# Fitting a minibinder to a metal-sensitive transcriptional repressor

The helical site on this metal-sensitive transcriptional repressor mixes hydrophobic side chains with charged ones. A binder must cover the former without stranding the latter away from water or a partner.

Target sequence: MENATECTKECCTCRKKHRDTAEFTDLIHRLSRIEGQIRGIRGMVENDSYCVDILTQVSAAQSALNAFSRELLGNHIKTCVADDIRSGKTETVDELVKTLQKLMK

Starting binder sequence: SPDSRRLRRAIRRFRRARRRGDSLRTIIRRAREIYRALRRRGDQASLLAAKLLGAVIELLERRPNPPVLISTIGDIADVADSL

The predicted pose of the binder on its target:
């Protein structure tokens, strides 16, 4: 029986941030880019930029947030949720259903 | 098994509809076919996958964020295909 006691992913039942290094780095880089996009939008507002130009940047930030969400959620489903489905455990499925309903109002 | 073949066919139809950029109505219909095929298989893993899929389809029918929810259905279908 291999080591099953260490949780390497946040979505595993331990709720910790132990992802593999590549996944962690990718998620952080995505968030850093989004932070820059938000700062850019703020600067455009402060400089009275044309509304349509600001909205174009807002749309780009929304797209980046959606891509981040798809990556994060996809990783969770392919790992923790898939494992629970295969083993007949309901906990991650029930939690995800509840979370999605709350977030997608 | 015939139930497994039904599930694989439903998954293929969903993946094709998604690639073609079919309407949201068609995407939902194909996802419901996967849901029903999982229910017909009836084993514990398939029923759990169907539970999650059904909840996502219900949310998608309200259309709060179709790109994320369609991607989520795709991920569930990939898990189901591996069962």

The 83-residue binder met the site mainly through helices 3 and 4 and their connecting loop. Each candidate was built on the best design so far, the incumbent, and compared with it. All structures and changes in binding were computed, not measured.

## A45F/N65S/D75H

Binder A45 touched target I85, loop residue N65 hydrogen-bonded to target N66, and D75 rested against target I77. The A45F/N65S/D75H variant was predicted to lose much affinity. No reliable complex emerged, and the three replacements could not be judged separately.

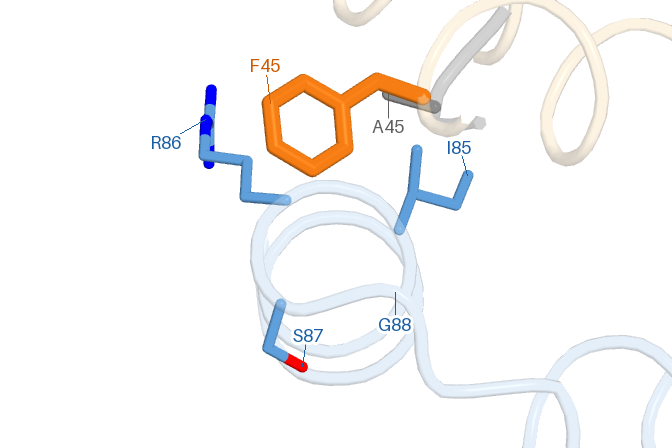
A45F near target I85, R86 and G88, with the old side chain gray, the new one orange and target residues blue. In every panel, a dashed line is a polar contact in that particular model; the text goes by what most predictions agree on, which may be fewer bonds.

## V68N

V68, in helix 4, contacted target N66, R70 and M104. In prediction, V68N bound about as well as the incumbent, which stayed. Asparagine kept only R70, and neighboring contacts shifted, suggesting that valine had contributed little.

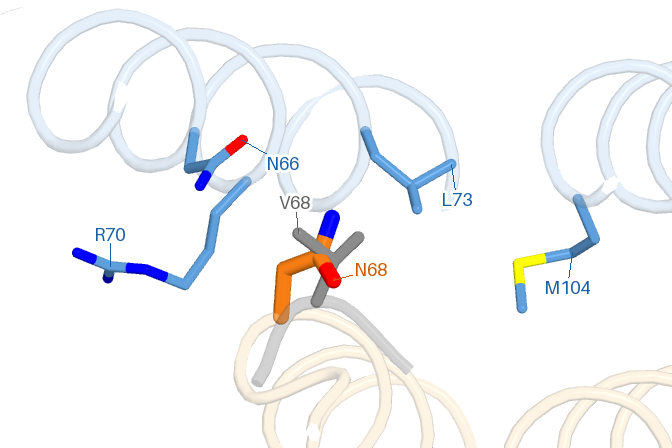
V68N with target N66, R70, L73 and M104.

## A49I

A49, in helix 3, lay against target I85. With A49I in place, the incumbent was expected to remain the better binder. The candidate had no dependable pose; a branched side chain may not fit where a methyl group already reached the target.

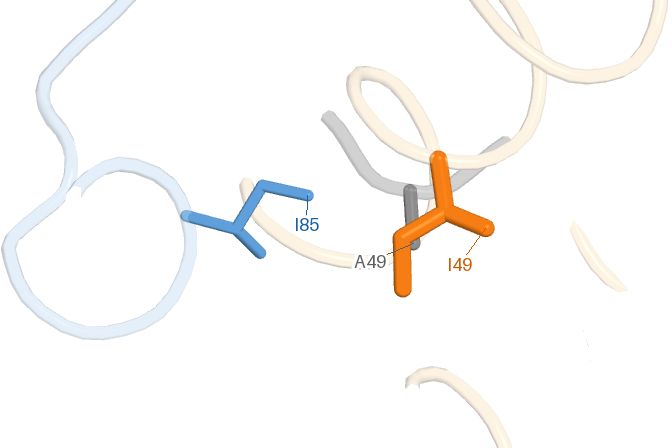
A49I beside target I85.

## P66Q

Loop residue P66 had no steady target contact. The P66Q variant was predicted to gain considerable affinity and became the incumbent. Glutamine reached target M104, and binder R63 hydrogen-bonded to that residue's backbone, although P64, N65 and T72 lost contacts. Removing proline's constraint may have let the loop settle around the methionine.

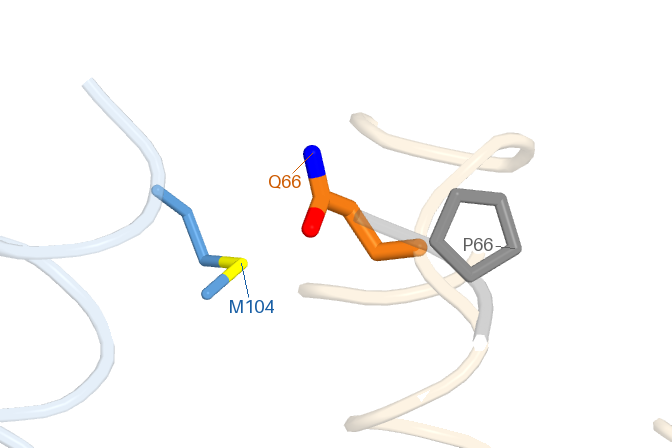
P66Q beside target M104.

## L48F

L48, in helix 3, sat among target I85, G88 and T90. L48F was modelled as a far worse binder than the incumbent. Phenylalanine touched target I85, K89 and T90, while binder Q44 lost its hydrogen bond to the target G88 backbone. The flat ring probably fitted this turn less well than leucine.

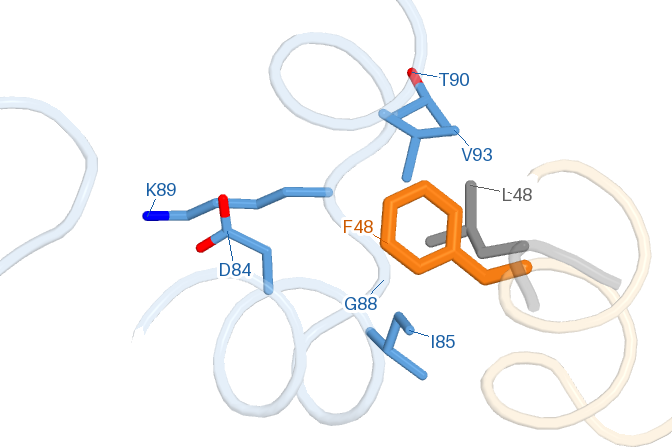
L48F among target I85, G88, K89 and T90.

## T72Y

T72, in helix 4, now touched target I77. Against T72Y, the incumbent kept the predicted advantage. Tyrosine added target L73, but binder Q66 lost target M104 and binder L83 lost target I85. Its bulk may have shifted the helix, disturbing contacts at both ends.

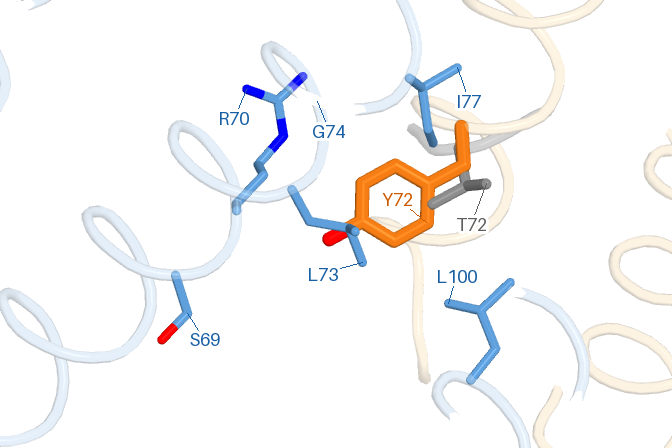
T72Y near target L73 and I77.

## R62Q

R62, in helix 3, made no lasting target contact. The R62Q variant was expected to keep roughly the same affinity and was not adopted. Glutamine made no lasting contact either, so the charge here appeared dispensable.

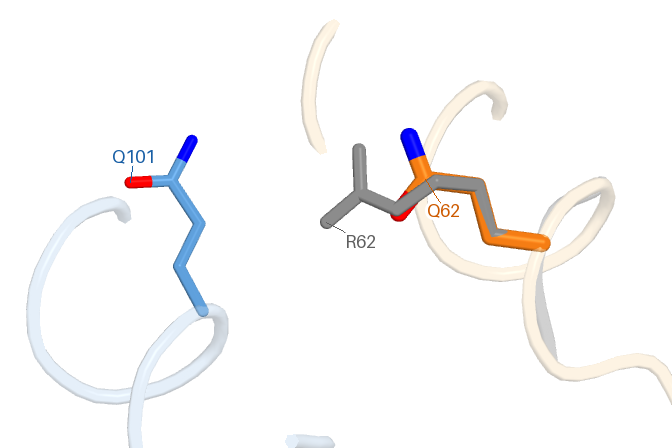
R62Q near target Q101.

## A45V/L69V/T72Y

A45 touched target I85, while L69 and T72 in helix 4 met target M104 and I77, respectively. This candidate was a much poorer predicted binder than the incumbent. Its pose was uncertain. T72Y had been unfavorable alone, but the effect of either valine remained unresolved.

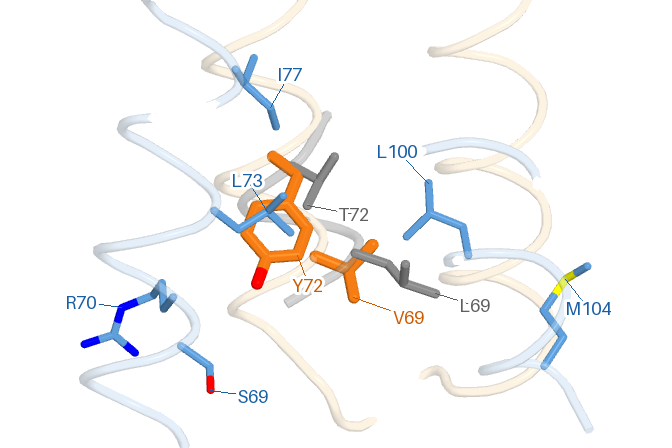
T72Y and L69V near target L73, I77 and M104.

## R63Y

Loop residue R63 lay against target M104 and hydrogen-bonded to its backbone. With R63Y, the incumbent was predicted to be outperformed, and the replacement was carried forward. Tyrosine kept the side-chain contact, though that hydrogen bond and Q44's disappeared. Aromatic rings pair well with methionine, which may have outweighed both losses.

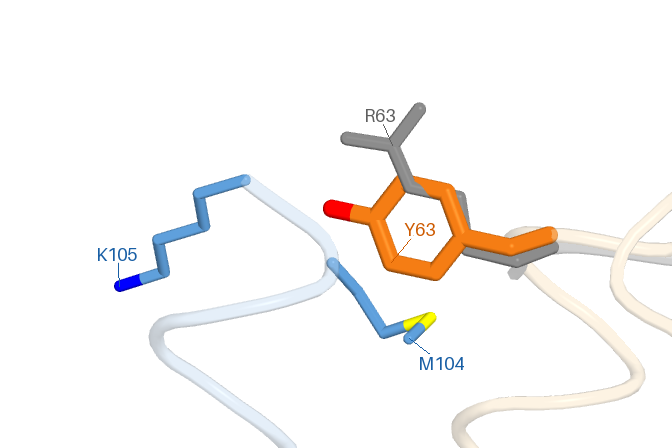
R63Y beside target M104 and K105.

## L48I/A55L/L69Y

L48 now contacted target I85, G88, K89, T90 and V93; A55 in helix 3 touched target V97; and L69 touched target M104. The L48I/A55L/L69Y variant was predicted to lose affinity. Isoleucine gave up target K89 and V93, leucine kept target V97, and tyrosine added packing and a backbone hydrogen bond with target L100. Reduced coverage at position 48 was a plausible cause, but was not isolated.

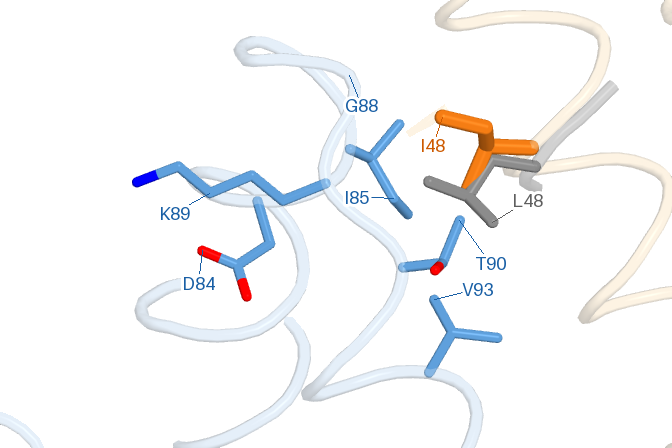
L48I among target I85, G88, T90 and V93.

## Q44T/L48E/L83D

Q44, in helix 3, touched target G88, L48 spanned target I85 to V93, and the terminal L83 met target I85. This candidate was computed to bind far worse than the incumbent. No trustworthy pose was found. Putting carboxylates on a hydrophobic patch could be costly, though no single replacement could be blamed.

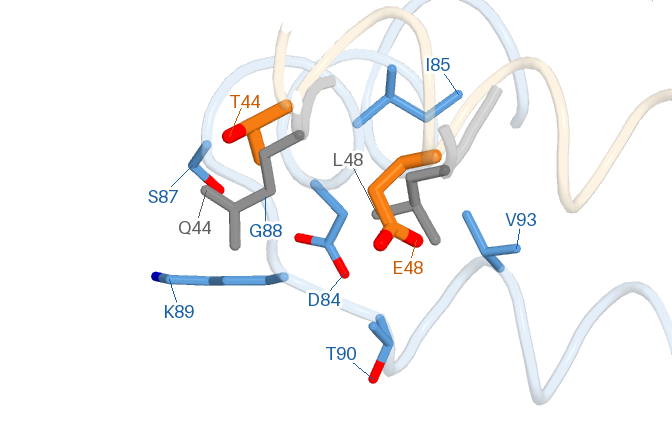
L48E and Q44T near target I85, G88 and T90.

## A45Y

A45 still rested on target I85. Against A45Y, the incumbent was expected to be much the stronger binder. Tyrosine reached target I85, R86 and G88, but binder Q44 and A49 lost their contacts. The ring probably propped the helix away, consistent with the setbacks in both earlier candidates that enlarged this position.

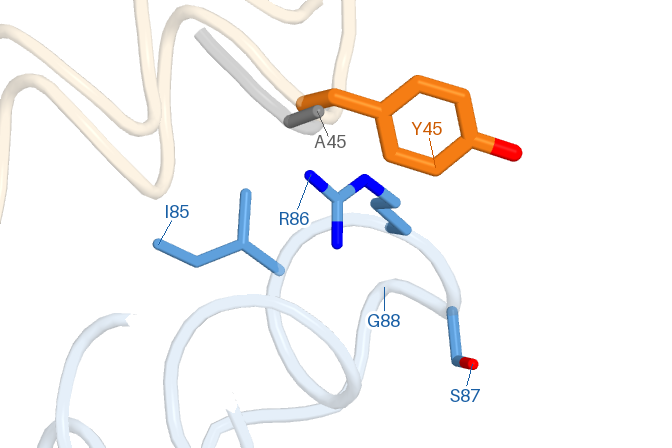
A45Y with target I85, R86 and G88.

## A55G

A55 touched target V97. The A55G variant was predicted to roughly retain affinity, so the incumbent stayed. Glycine had no steady contact, implying that the methyl group added little.

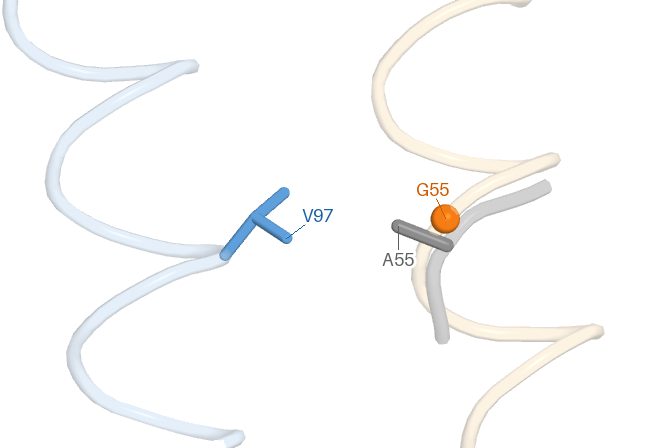
A55G opposite target V97.

## D3R/V68L/T72A

D3, in helix 1, had no steady target contact, V68 now touched only target R70, and T72 met target I77. D3R/V68L/T72A was a better predicted binder and became the incumbent. Leucine spread across target S69, R70 and L73, alanine merely grazed target L73 and I77, and arginine stayed off the interface. A longer side chain beside a smaller one may have improved the fit, but individual contributions, including the charge reversal, were unknown.

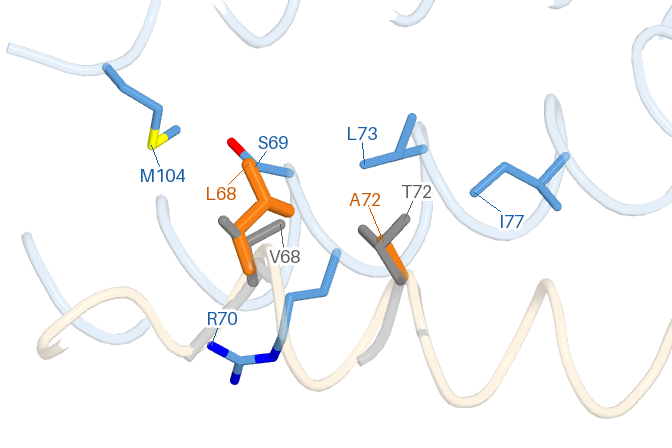
V68L and T72A near target S69, R70, L73 and I77.

## A72R

A72 only brushed target L73 and I77. With A72R, the incumbent was expected to stay far ahead as a binder. Arginine touched target L73, but binder L68 lost target S69 and L73, and binder L48 lost target V93. Like tyrosine, it seemed too large here, and it also brought charge to a hydrophobic surface.

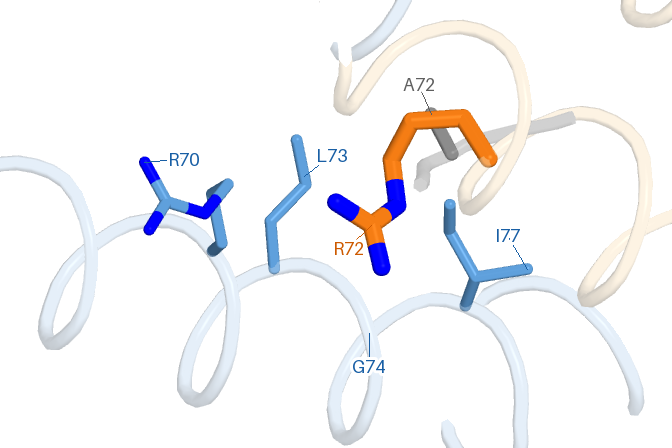
A72R near target R70, L73 and I77.

## L83D

L83 lay against target I85. The L83D variant was predicted to lose affinity. Aspartate formed a salt bridge with target R86 but left I85, and binder A49 and L48 lost target I85 and V93, respectively. A probably exposed ion pair apparently could not repay the lost hydrophobic contact.

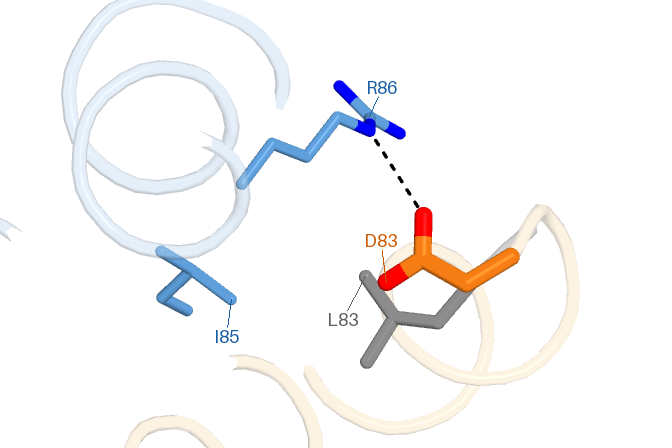
L83D with target I85 and R86.

## L68K

L68 covered target S69, R70 and L73. L68K was modelled as a far weaker binder than the incumbent. Lysine touched target R70 and M104 but abandoned S69 and L73. Since neutral asparagine had earlier matched valine, polarity alone seemed an insufficient explanation; repulsion from target R70 and the loss of leucine's packing were likelier causes.

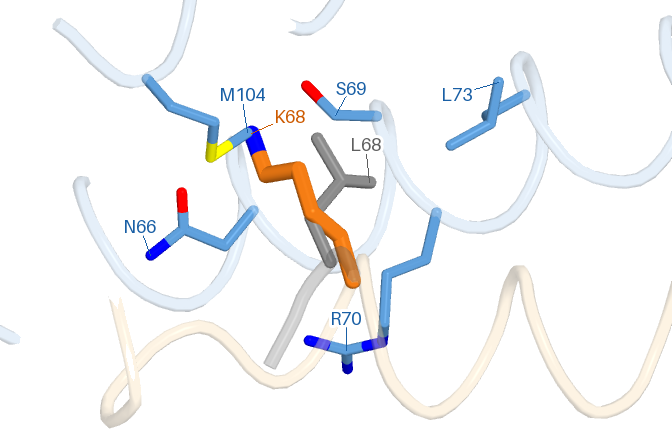
L68K with target S69, R70, L73 and M104.

## The resulting design

The best design carried D3R/R63Y/P66Q/V68L/T72A. It had a confidently modelled interface and was predicted to bind far better than the start.

Final binder sequence: SPRSRRLRRAIRRFRRARRRGDSLRTIIRRAREIYRALRRRGDQASLLAAKLLGAVIELLERYPNQPLLISAIGDIADVADSL

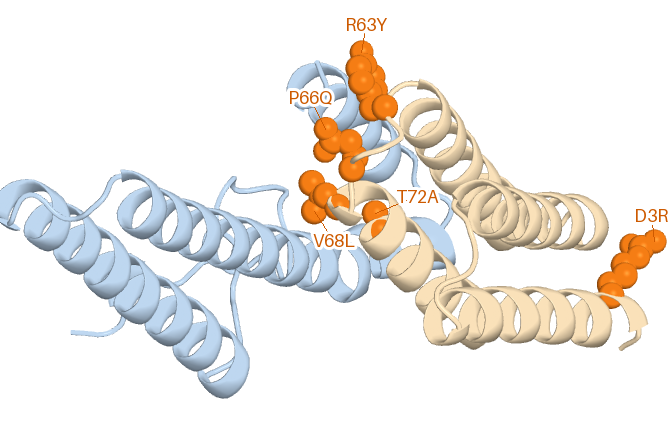
The final complex, with the target pale blue, the binder pale orange and side chains that differ from the start as orange spheres.

## What this target wants

Around target I85, the predictions favored alanine at binder positions 45 and 49 and leucine at 48 and 83. At target M104, they favored tyrosine at 63 and glutamine at 66, alongside the retained L69. Near target R70 and L73, they favored leucine at 68 with a small residue at 72, a pair introduced together.

Binder L52 and L59 covered the target's hydrophobic stretch from V93 to L100. Binder K51 and D75 formed salt bridges with target D94 and K78, and S82 hydrogen-bonded to target R86, though none of these was tested alone. Positions 55 and 62 tolerated the smaller residues tried.

The predictions argued against bulk at 45, 49 and 72, phenylalanine at 48, positive charge at 68 or 72, and aspartate at 83. A larger side chain often reached new target residues while its neighbors lost theirs, so the fit of the whole face appeared to matter more than any one added contact.